Target, a tail assembly chaperone: MSDSDINEMVGSLFKELLDSVRVPEPLEVAPGLVVSNPTKKQANELMKATTEEDAQRIIFGDQFDRAMDLFDPQPIQVWNAFMEKYNEHFFRK

Starting nanobody, numbered sequentially like the target: QLQLVESGGGLVQAGGSMRLSCAASRNIGNWLTGWHRQAPGKQRELVAKIFFTLKDYADSVKGRFTISRDNTKNTVYLQMNSLKVEDTAVYYCAAWIGLGFLFYWGQGTQVTVSS

The structures and binding effects here are computed predictions, so experiments might tell a different story.

## Mutant 1: Around two binding loops

The binder's Phe51, Phe52 and Leu54 together cover target Ala43, Asn44, Leu46, Met47 and Phe91, while its Phe101 rests on target Glu52. Does changing phenylalanine 51 to alanine, phenylalanine 52 to arginine, leucine 54 to isoleucine and phenylalanine 101 to valine improve or spoil binding?

It badly spoils predicted binding relative to the starting design, our first baseline, and no reliable complex emerges. Stripping aromatic rings from a largely hydrophobic patch is a plausible cause.

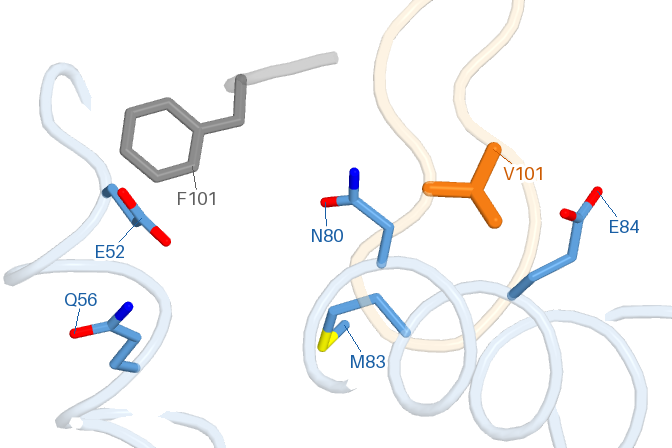
Phenylalanine 101 to valine on the baseline pose near target Glu52 and Asn80, with the old side chain gray, the new one orange and target residues blue. The close-ups each come from a single predicted structure, whose polar contacts are dashed; a bond that most other predictions lack is treated as absent in the text.

## Mutant 2: An asparagine and two tryptophans

Binder Asn30 pairs backbones with target Phe91, Trp31 lies against target Asn87 and Phe91, and Trp96 hydrogen-bonds through its backbone to that same Asn87. How does binding shift on changing asparagine 30 to aspartate, tryptophan 31 to tyrosine and tryptophan 96 to alanine?

Predicted binding shifts sharply downward, with no convincing placement. The added charge or lost bulk may unsettle the loops.

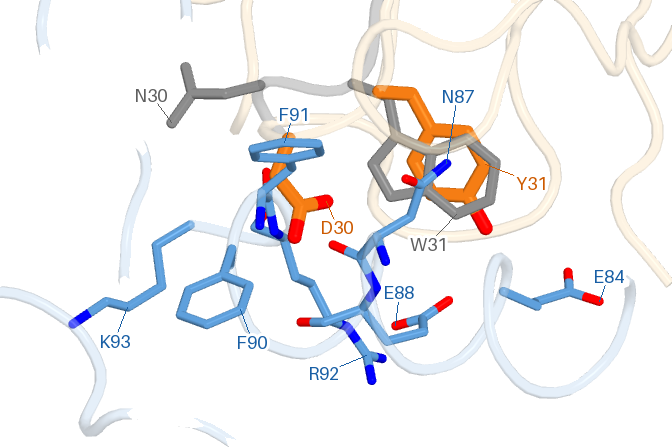
Asparagine 30 to aspartate and tryptophan 31 to tyrosine, overlaid on the baseline pose near target Asn87 and Phe91.

## Mutant 3: Across all three loops

Binder Ile28 grazes target Phe91 and Arg92, Leu99 touches target Leu46, and Thr53 and Gly100 lack steady partners. Is binding enhanced by changing isoleucine 28 to threonine, threonine 53 to aspartate, leucine 99 to phenylalanine and glycine 100 to arginine?

Yes, predicted binding is enhanced, and this becomes the baseline. In CDR3, the third binding loop, Phe99 reaches target Leu46, Ala55, Ile59 and Phe91. Its neighbor Arg100 lies against target Thr50 and Thr51, hydrogen-bonding to the former's backbone. Binder Thr28 and Asp53 make little or no contact. The ring probably fills a hydrophobic hollow better than leucine, though its contribution isn't isolated.

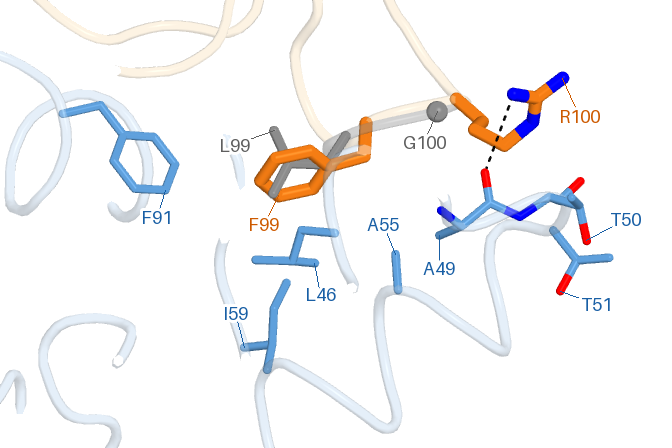
Leucine 99 to phenylalanine and glycine 100 to arginine, with target Leu46, Thr50, Ile59 and Phe91.

## Mutant 4: Positions 27, 54 and 98

Binder Asn27 contacts target Arg92 and Lys93, Leu54 covers target Ala43, Asn44 and Met47, and Gly98 skims target Glu52, Ala55, Met83 and Asn87. Would changing asparagine 27 to glutamine, leucine 54 to valine and glycine 98 to leucine make binding weaker or stronger?

Much weaker, the prediction says, without a dependable pose. Valine may fall short of the target helix, or leucine may crowd CDR3.

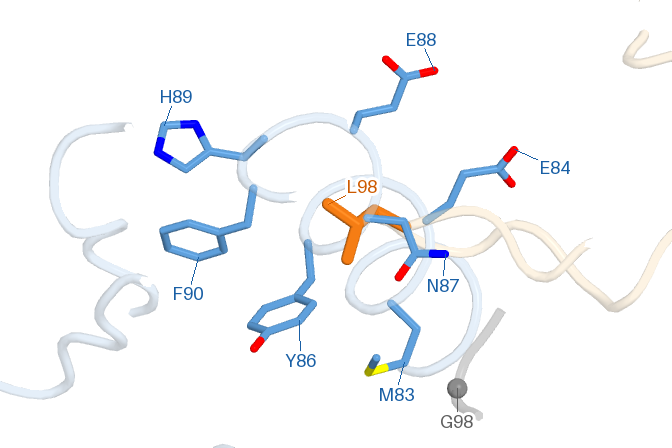
Glycine 98 to leucine, overlaid on the baseline pose near target Met83 and Asn87.

## Mutant 5: Three hydrogen-bonding residues

Binder Asn27 and Asn30 hydrogen-bond to the target backbone at Lys93 and Phe91, and Tyr104 bonds to target Glu84. What does changing asparagine 27 to tyrosine, asparagine 30 to aspartate and tyrosine 104 to asparagine do to affinity?

It greatly lowers predicted affinity and leaves the pose uncertain. Asn104 may be too short to reach its partner, and Asp30 may sit poorly near the acidic target helix.

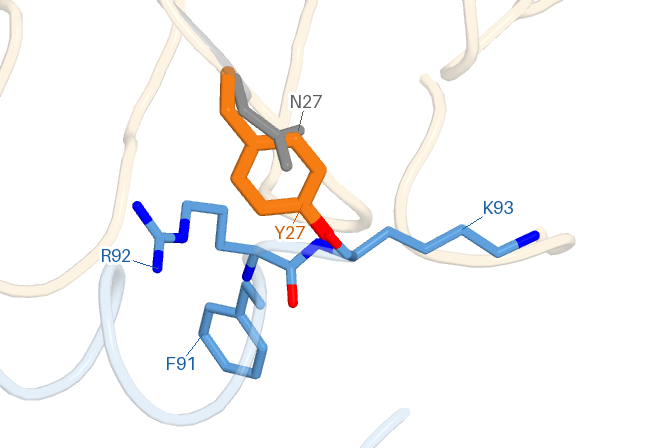
Asparagine 27 to tyrosine, overlaid on the baseline pose near target Arg92 and Lys93.

## Mutant 6: Two isoleucines and an aspartate

Binder Ile50 has no lasting contact, Asp56 brushes target Met47, and Ile97 leans on target Glu84. Does changing isoleucine 50 to tyrosine, aspartate 56 to valine and isoleucine 97 to tyrosine help or harm binding?

It severely harms modelled binding. No trustworthy structure shows why, although either tyrosine could be too bulky.

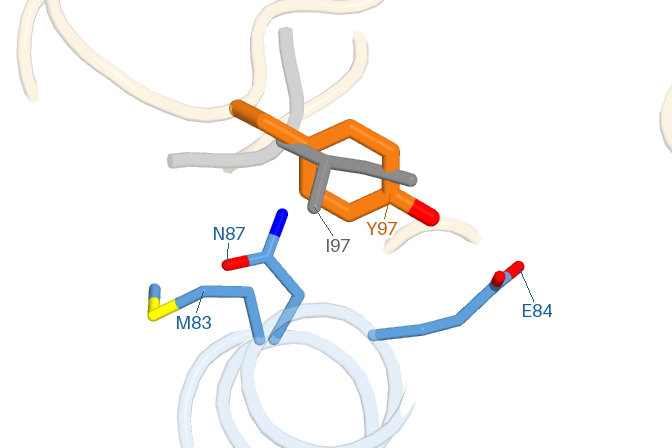
Isoleucine 97 to tyrosine, overlaid on the baseline pose near target Met83, Glu84 and Asn87.

## Mutant 7: Positions 31, 97 and 100

Binder Trp31 meets target Asn87 and Phe91, Ile97 meets target Glu84, and Arg100 meets target Thr50 and Thr51. Which way does binding move on changing tryptophan 31 to phenylalanine, isoleucine 97 to proline and arginine 100 to serine?

It moves steeply down in the prediction, with no settled complex. Proline restricts the backbone and may distort CDR3.

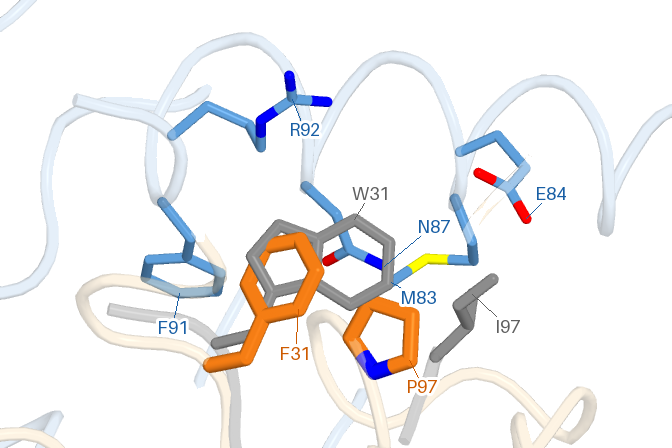
Tryptophan 31 to phenylalanine and isoleucine 97 to proline, with target Glu84, Asn87 and Phe91.

## Mutant 8: An asparagine and two phenylalanines

Binder Asn27 touches target Arg92 and Lys93, Phe52 touches target Phe91, and Phe101 touches target Glu52 and Ile76. Is binding improved by changing asparagine 27 to lysine, phenylalanine 52 to valine and phenylalanine 101 to histidine?

No, predicted binding is greatly diminished. His101 gains a hydrogen bond to target Glu52, but Lys27 loses the one to target Lys93. Target Phe91 still meets binder Val52 but loses Phe99. Thinner hydrophobic packing may outweigh the new bond.

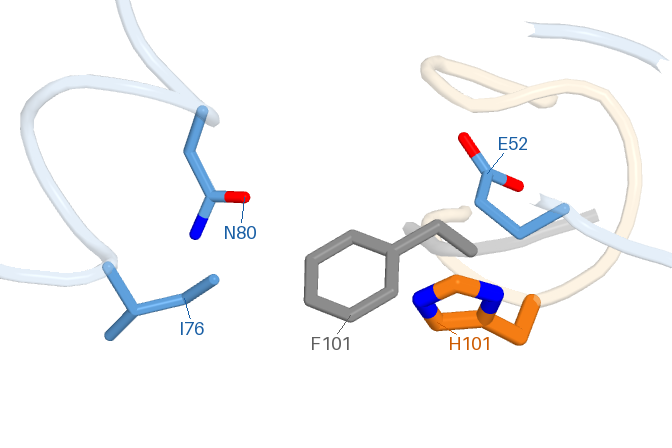
Phenylalanine 101 to histidine, with target Glu52, Ile76 and Asn80.

## Mutant 9: Along CDR3

Binder Phe99 sits among target Leu46, Ala55, Ile59 and Phe91, flanked by Ile97 on target Glu84 and Phe101 on target Glu52 and Ile76. Would changing isoleucine 97 to alanine, phenylalanine 99 to tyrosine and phenylalanine 101 to tyrosine weaken or strengthen binding?

Far weaker binding is expected, and the pose is unresolved. Burying Tyr99's hydroxyl among nonpolar side chains could be costly.

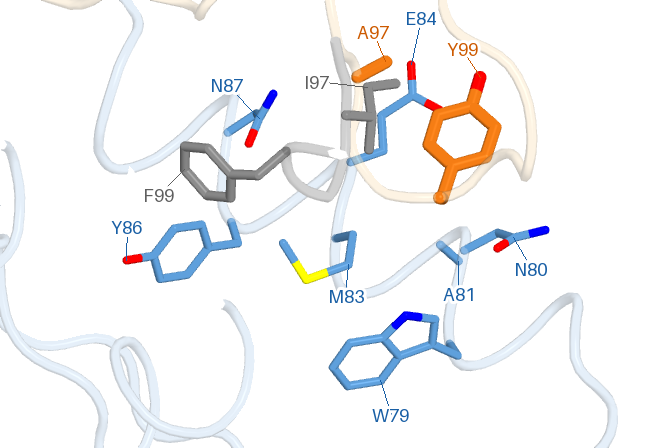
Phenylalanine 99 to tyrosine and isoleucine 97 to alanine, overlaid on the baseline pose near target Met83 and Glu84.

## Mutant 10: Position 32

Binder Leu32 only grazes target Met47. What does leucine 32 to glutamate do to affinity?

It lowers computed affinity drastically, leaving no credible pose. So slight a contact doesn't explain this, but the leucine may support the binder's own loops in a way a charged residue cannot.

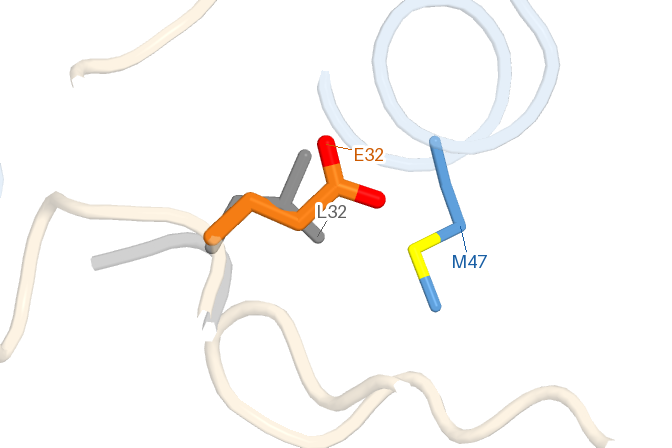
Leucine 32 to glutamate, overlaid on the baseline pose near target Met47.

## Mutant 11: Position 29

Binder Gly29, in CDR1, lightly touches target Phe91 and Lys93. Does glycine 29 to tyrosine improve or spoil binding?

It spoils predicted binding severely, and the binder can't be placed reliably. The loop may need glycine's flexibility or lack room for a ring.

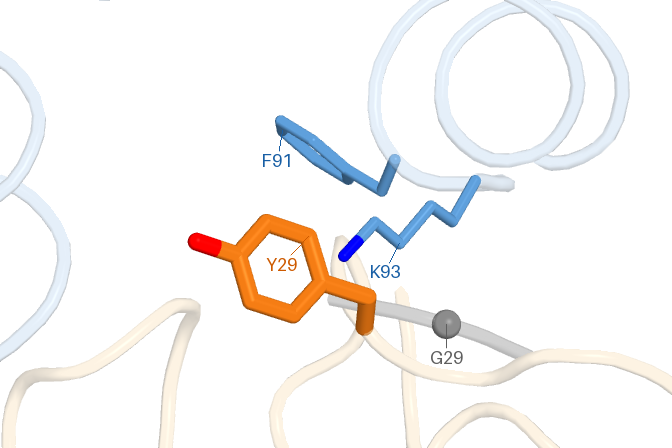
Glycine 29 to tyrosine, overlaid on the baseline pose near target Phe91 and Lys93.

## Mutant 12: Positions 31, 56 and 100

Binder Trp31 rests on target Asn87 and Phe91, Asp56 skims target Met47, and Arg100 lies along target Thr50 and Thr51. How does binding shift on changing tryptophan 31 to glycine, aspartate 56 to leucine and arginine 100 to glycine?

Predicted binding shifts upward, and all three changes join the baseline. Gly31 and Leu56 make only glancing contact, but the backbones of Gly100 and Ile97 now hydrogen-bond to target Glu52 and Asn87. Binder Phe101 loses its packing against that glutamate, and Trp96 its bond to that asparagine. Shedding bulky side chains may let CDR3 settle more favorably.

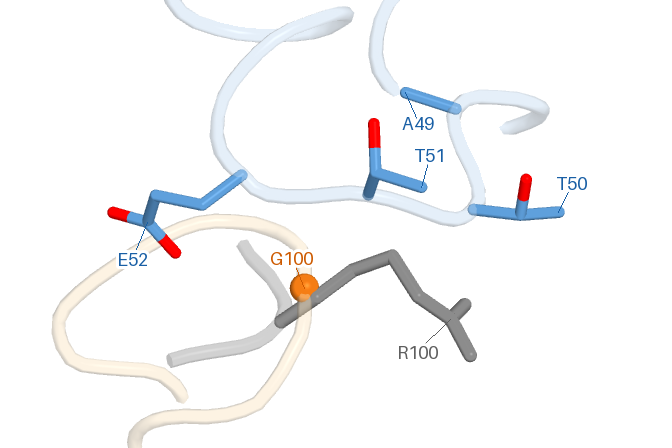
Arginine 100 to glycine, with target Thr50, Thr51 and Glu52.

## Mutant 13: Positions 55, 97 and 100

Binder Lys55 brushes target Met47, Ile97 contacts target Glu84 and Asn87, and Gly100 bonds to target Glu52. Is binding enhanced by changing lysine 55 to threonine, isoleucine 97 to proline and glycine 100 to serine?

No, modelled binding is diminished. Thr55 stays peripheral and Ser100 bonds to the target backbone at Thr51 and Glu52, but Pro97 loses isoleucine's packing and hydrogen bond. Proline, rigid and lacking a backbone NH, is the likeliest cause.

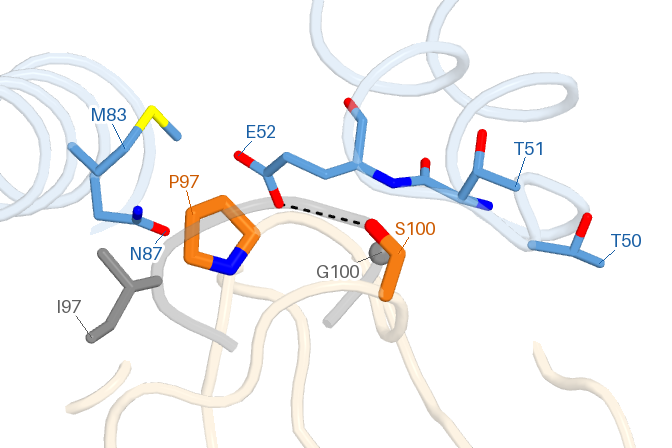
Isoleucine 97 to proline and glycine 100 to serine near target Glu52 and Asn87, with the baseline overlaid on the new pose.

## Mutant 14: Positions 29, 99 and 102

Binder Gly29 grazes target Phe91 and Arg92, Leu102 grazes target Glu52 and Asn80, and Phe99 fills the hydrophobic hollow, now including target Met83. Would changing glycine 29 to glutamine, phenylalanine 99 to tyrosine and leucine 102 to lysine loosen or tighten binding?

Much looser binding is predicted, with no clear pose. Replacing Gly29 was damaging by itself earlier, and Tyr99 appeared in another poor mutant, so both are suspects.

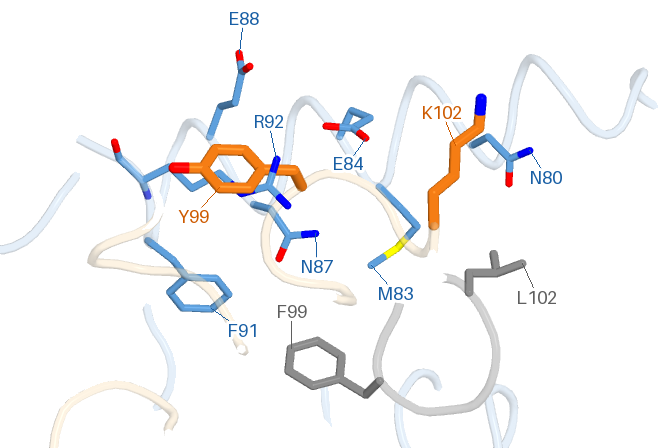
Phenylalanine 99 to tyrosine and leucine 102 to lysine, overlaid on the baseline pose near target Asn80, Met83 and Phe91.

## Mutant 15: Position 52

Binder Phe52, in CDR2, lies against target Phe91. What does phenylalanine 52 to tyrosine do to affinity?

It raises predicted affinity, giving a new baseline. Tyr52 keeps the aromatic contact and also reaches target Ala43. No new hydrogen bond appears, so the benefit probably comes from broader packing.

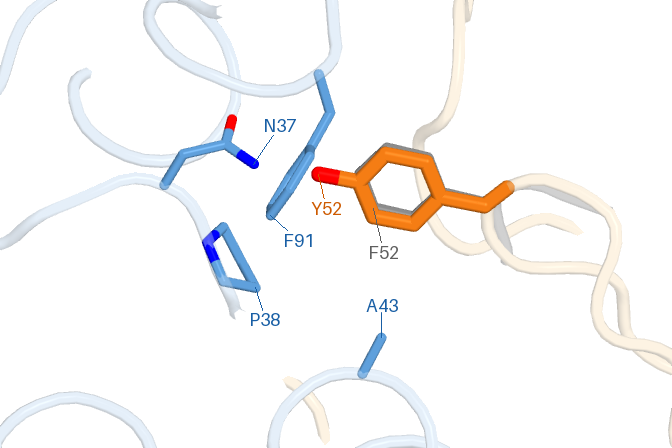
Phenylalanine 52 to tyrosine, with target Asn37, Pro38, Ala43 and Phe91.

## Mutant 16: The middle of CDR3

Binder Gly98 and Phe101 make light contact around target Glu52, while Phe99's hollow now extends to target Tyr86. Does changing glycine 98 to lysine, phenylalanine 99 to methionine and phenylalanine 101 to threonine help or hurt binding?

It hurts predicted binding. Lys98 gains a salt bridge to target Glu52 and a hydrogen bond to target Asn80, and Thr101 meets target Thr51 and Glu52. However, Met99 retains only target Leu46 and Phe91, and binder Trp96 and Gly100 lose backbone bonds. The new polar contacts apparently cannot offset those losses.

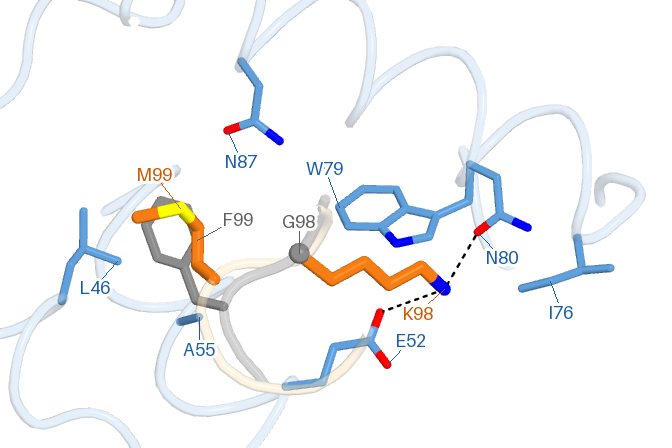
Phenylalanine 99 to methionine and glycine 98 to lysine, with target Leu46, Glu52 and Asn80.

## Mutant 17: Position 26

Binder Arg26 forms a salt bridge with target Glu88. How does binding respond to arginine 26 to tyrosine?

Computed binding goes down. Tyr26 lies against target Arg92 and hydrogen-bonds to it, while binder Trp96 loses its own bond to that residue. A positive charge seems better suited to this acidic stretch of helix.

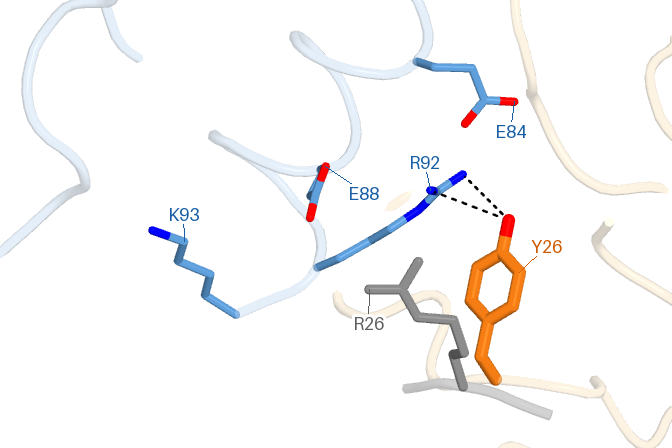
Arginine 26 to tyrosine, with target Glu84, Glu88 and Arg92.

## Mutant 18: Position 102

Binder Leu102 just reaches target Asn80. Is binding enhanced by leucine 102 to tyrosine?

No, it is predicted to weaken. Tyr102 finds no steady partner, and Trp96 loses its bond to target Arg92. Binder Phe99 trades target Leu46 and Phe91 for Gln56 and Trp79, suggesting that a peripheral change can pull the central ring out of position.

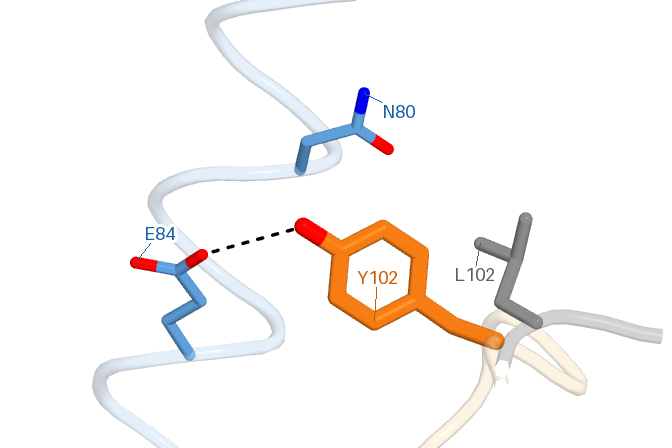
Leucine 102 to tyrosine, with target Asn80 and Glu84.

## What this target wants

The best design is mutant 15, predicted to bind far better than the start. It carries Thr28, Gly31, Tyr52, Asp53, Leu56 and Phe99, with position 100 back to glycine.

Its sequence: QLQLVESGGGLVQAGGSMRLSCAASRNTGNGLTGWHRQAPGKQRELVAKIFYDLKLYADSVKGRFTISRDNTKNTVYLQMNSLKVEDTAVYYCAAWIGFGFLFYWGQGTQVTVSS

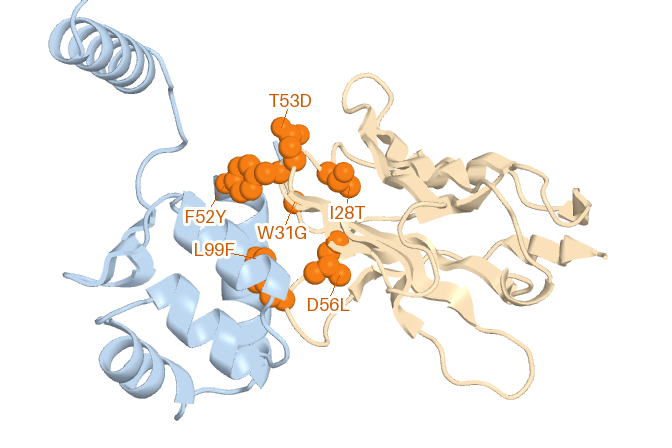
The final complex, with the target pale blue, the binder pale orange and side chains that differ from the start as orange spheres.

The predictions favor a hydrophobic, largely aromatic center. Binder Phe99 fills the hollow formed by target Leu46, Ala55, Ile59, Met83, Tyr86 and Phe91. Beside it, binder Phe51, Tyr52 and Leu54 cover target Phe91 and the helix from Ala43 to Met47. Tyrosine at 52 is the only gain traced to a single change.

Around that center, they favor a positive binder Arg26 facing target Glu88, Tyr104 reaching target Glu84, and Lys49 bonding to the backbone of target Met47. The binder's backbone at Asn30, Trp96, Ile97 and Gly100 bonds to target Phe91, Arg92, Asn87 and Glu52, respectively, so loop shape probably matters too.

On the binder, single changes argue against a large ring at 29, a negative charge at 32, and tyrosine at 26 or 102. Combined changes cast less certain doubt on proline at 97 and on tyrosine or methionine at 99. Overall, the predictions favor preserving the central packing and backbone bonds over adding polar contacts at their expense.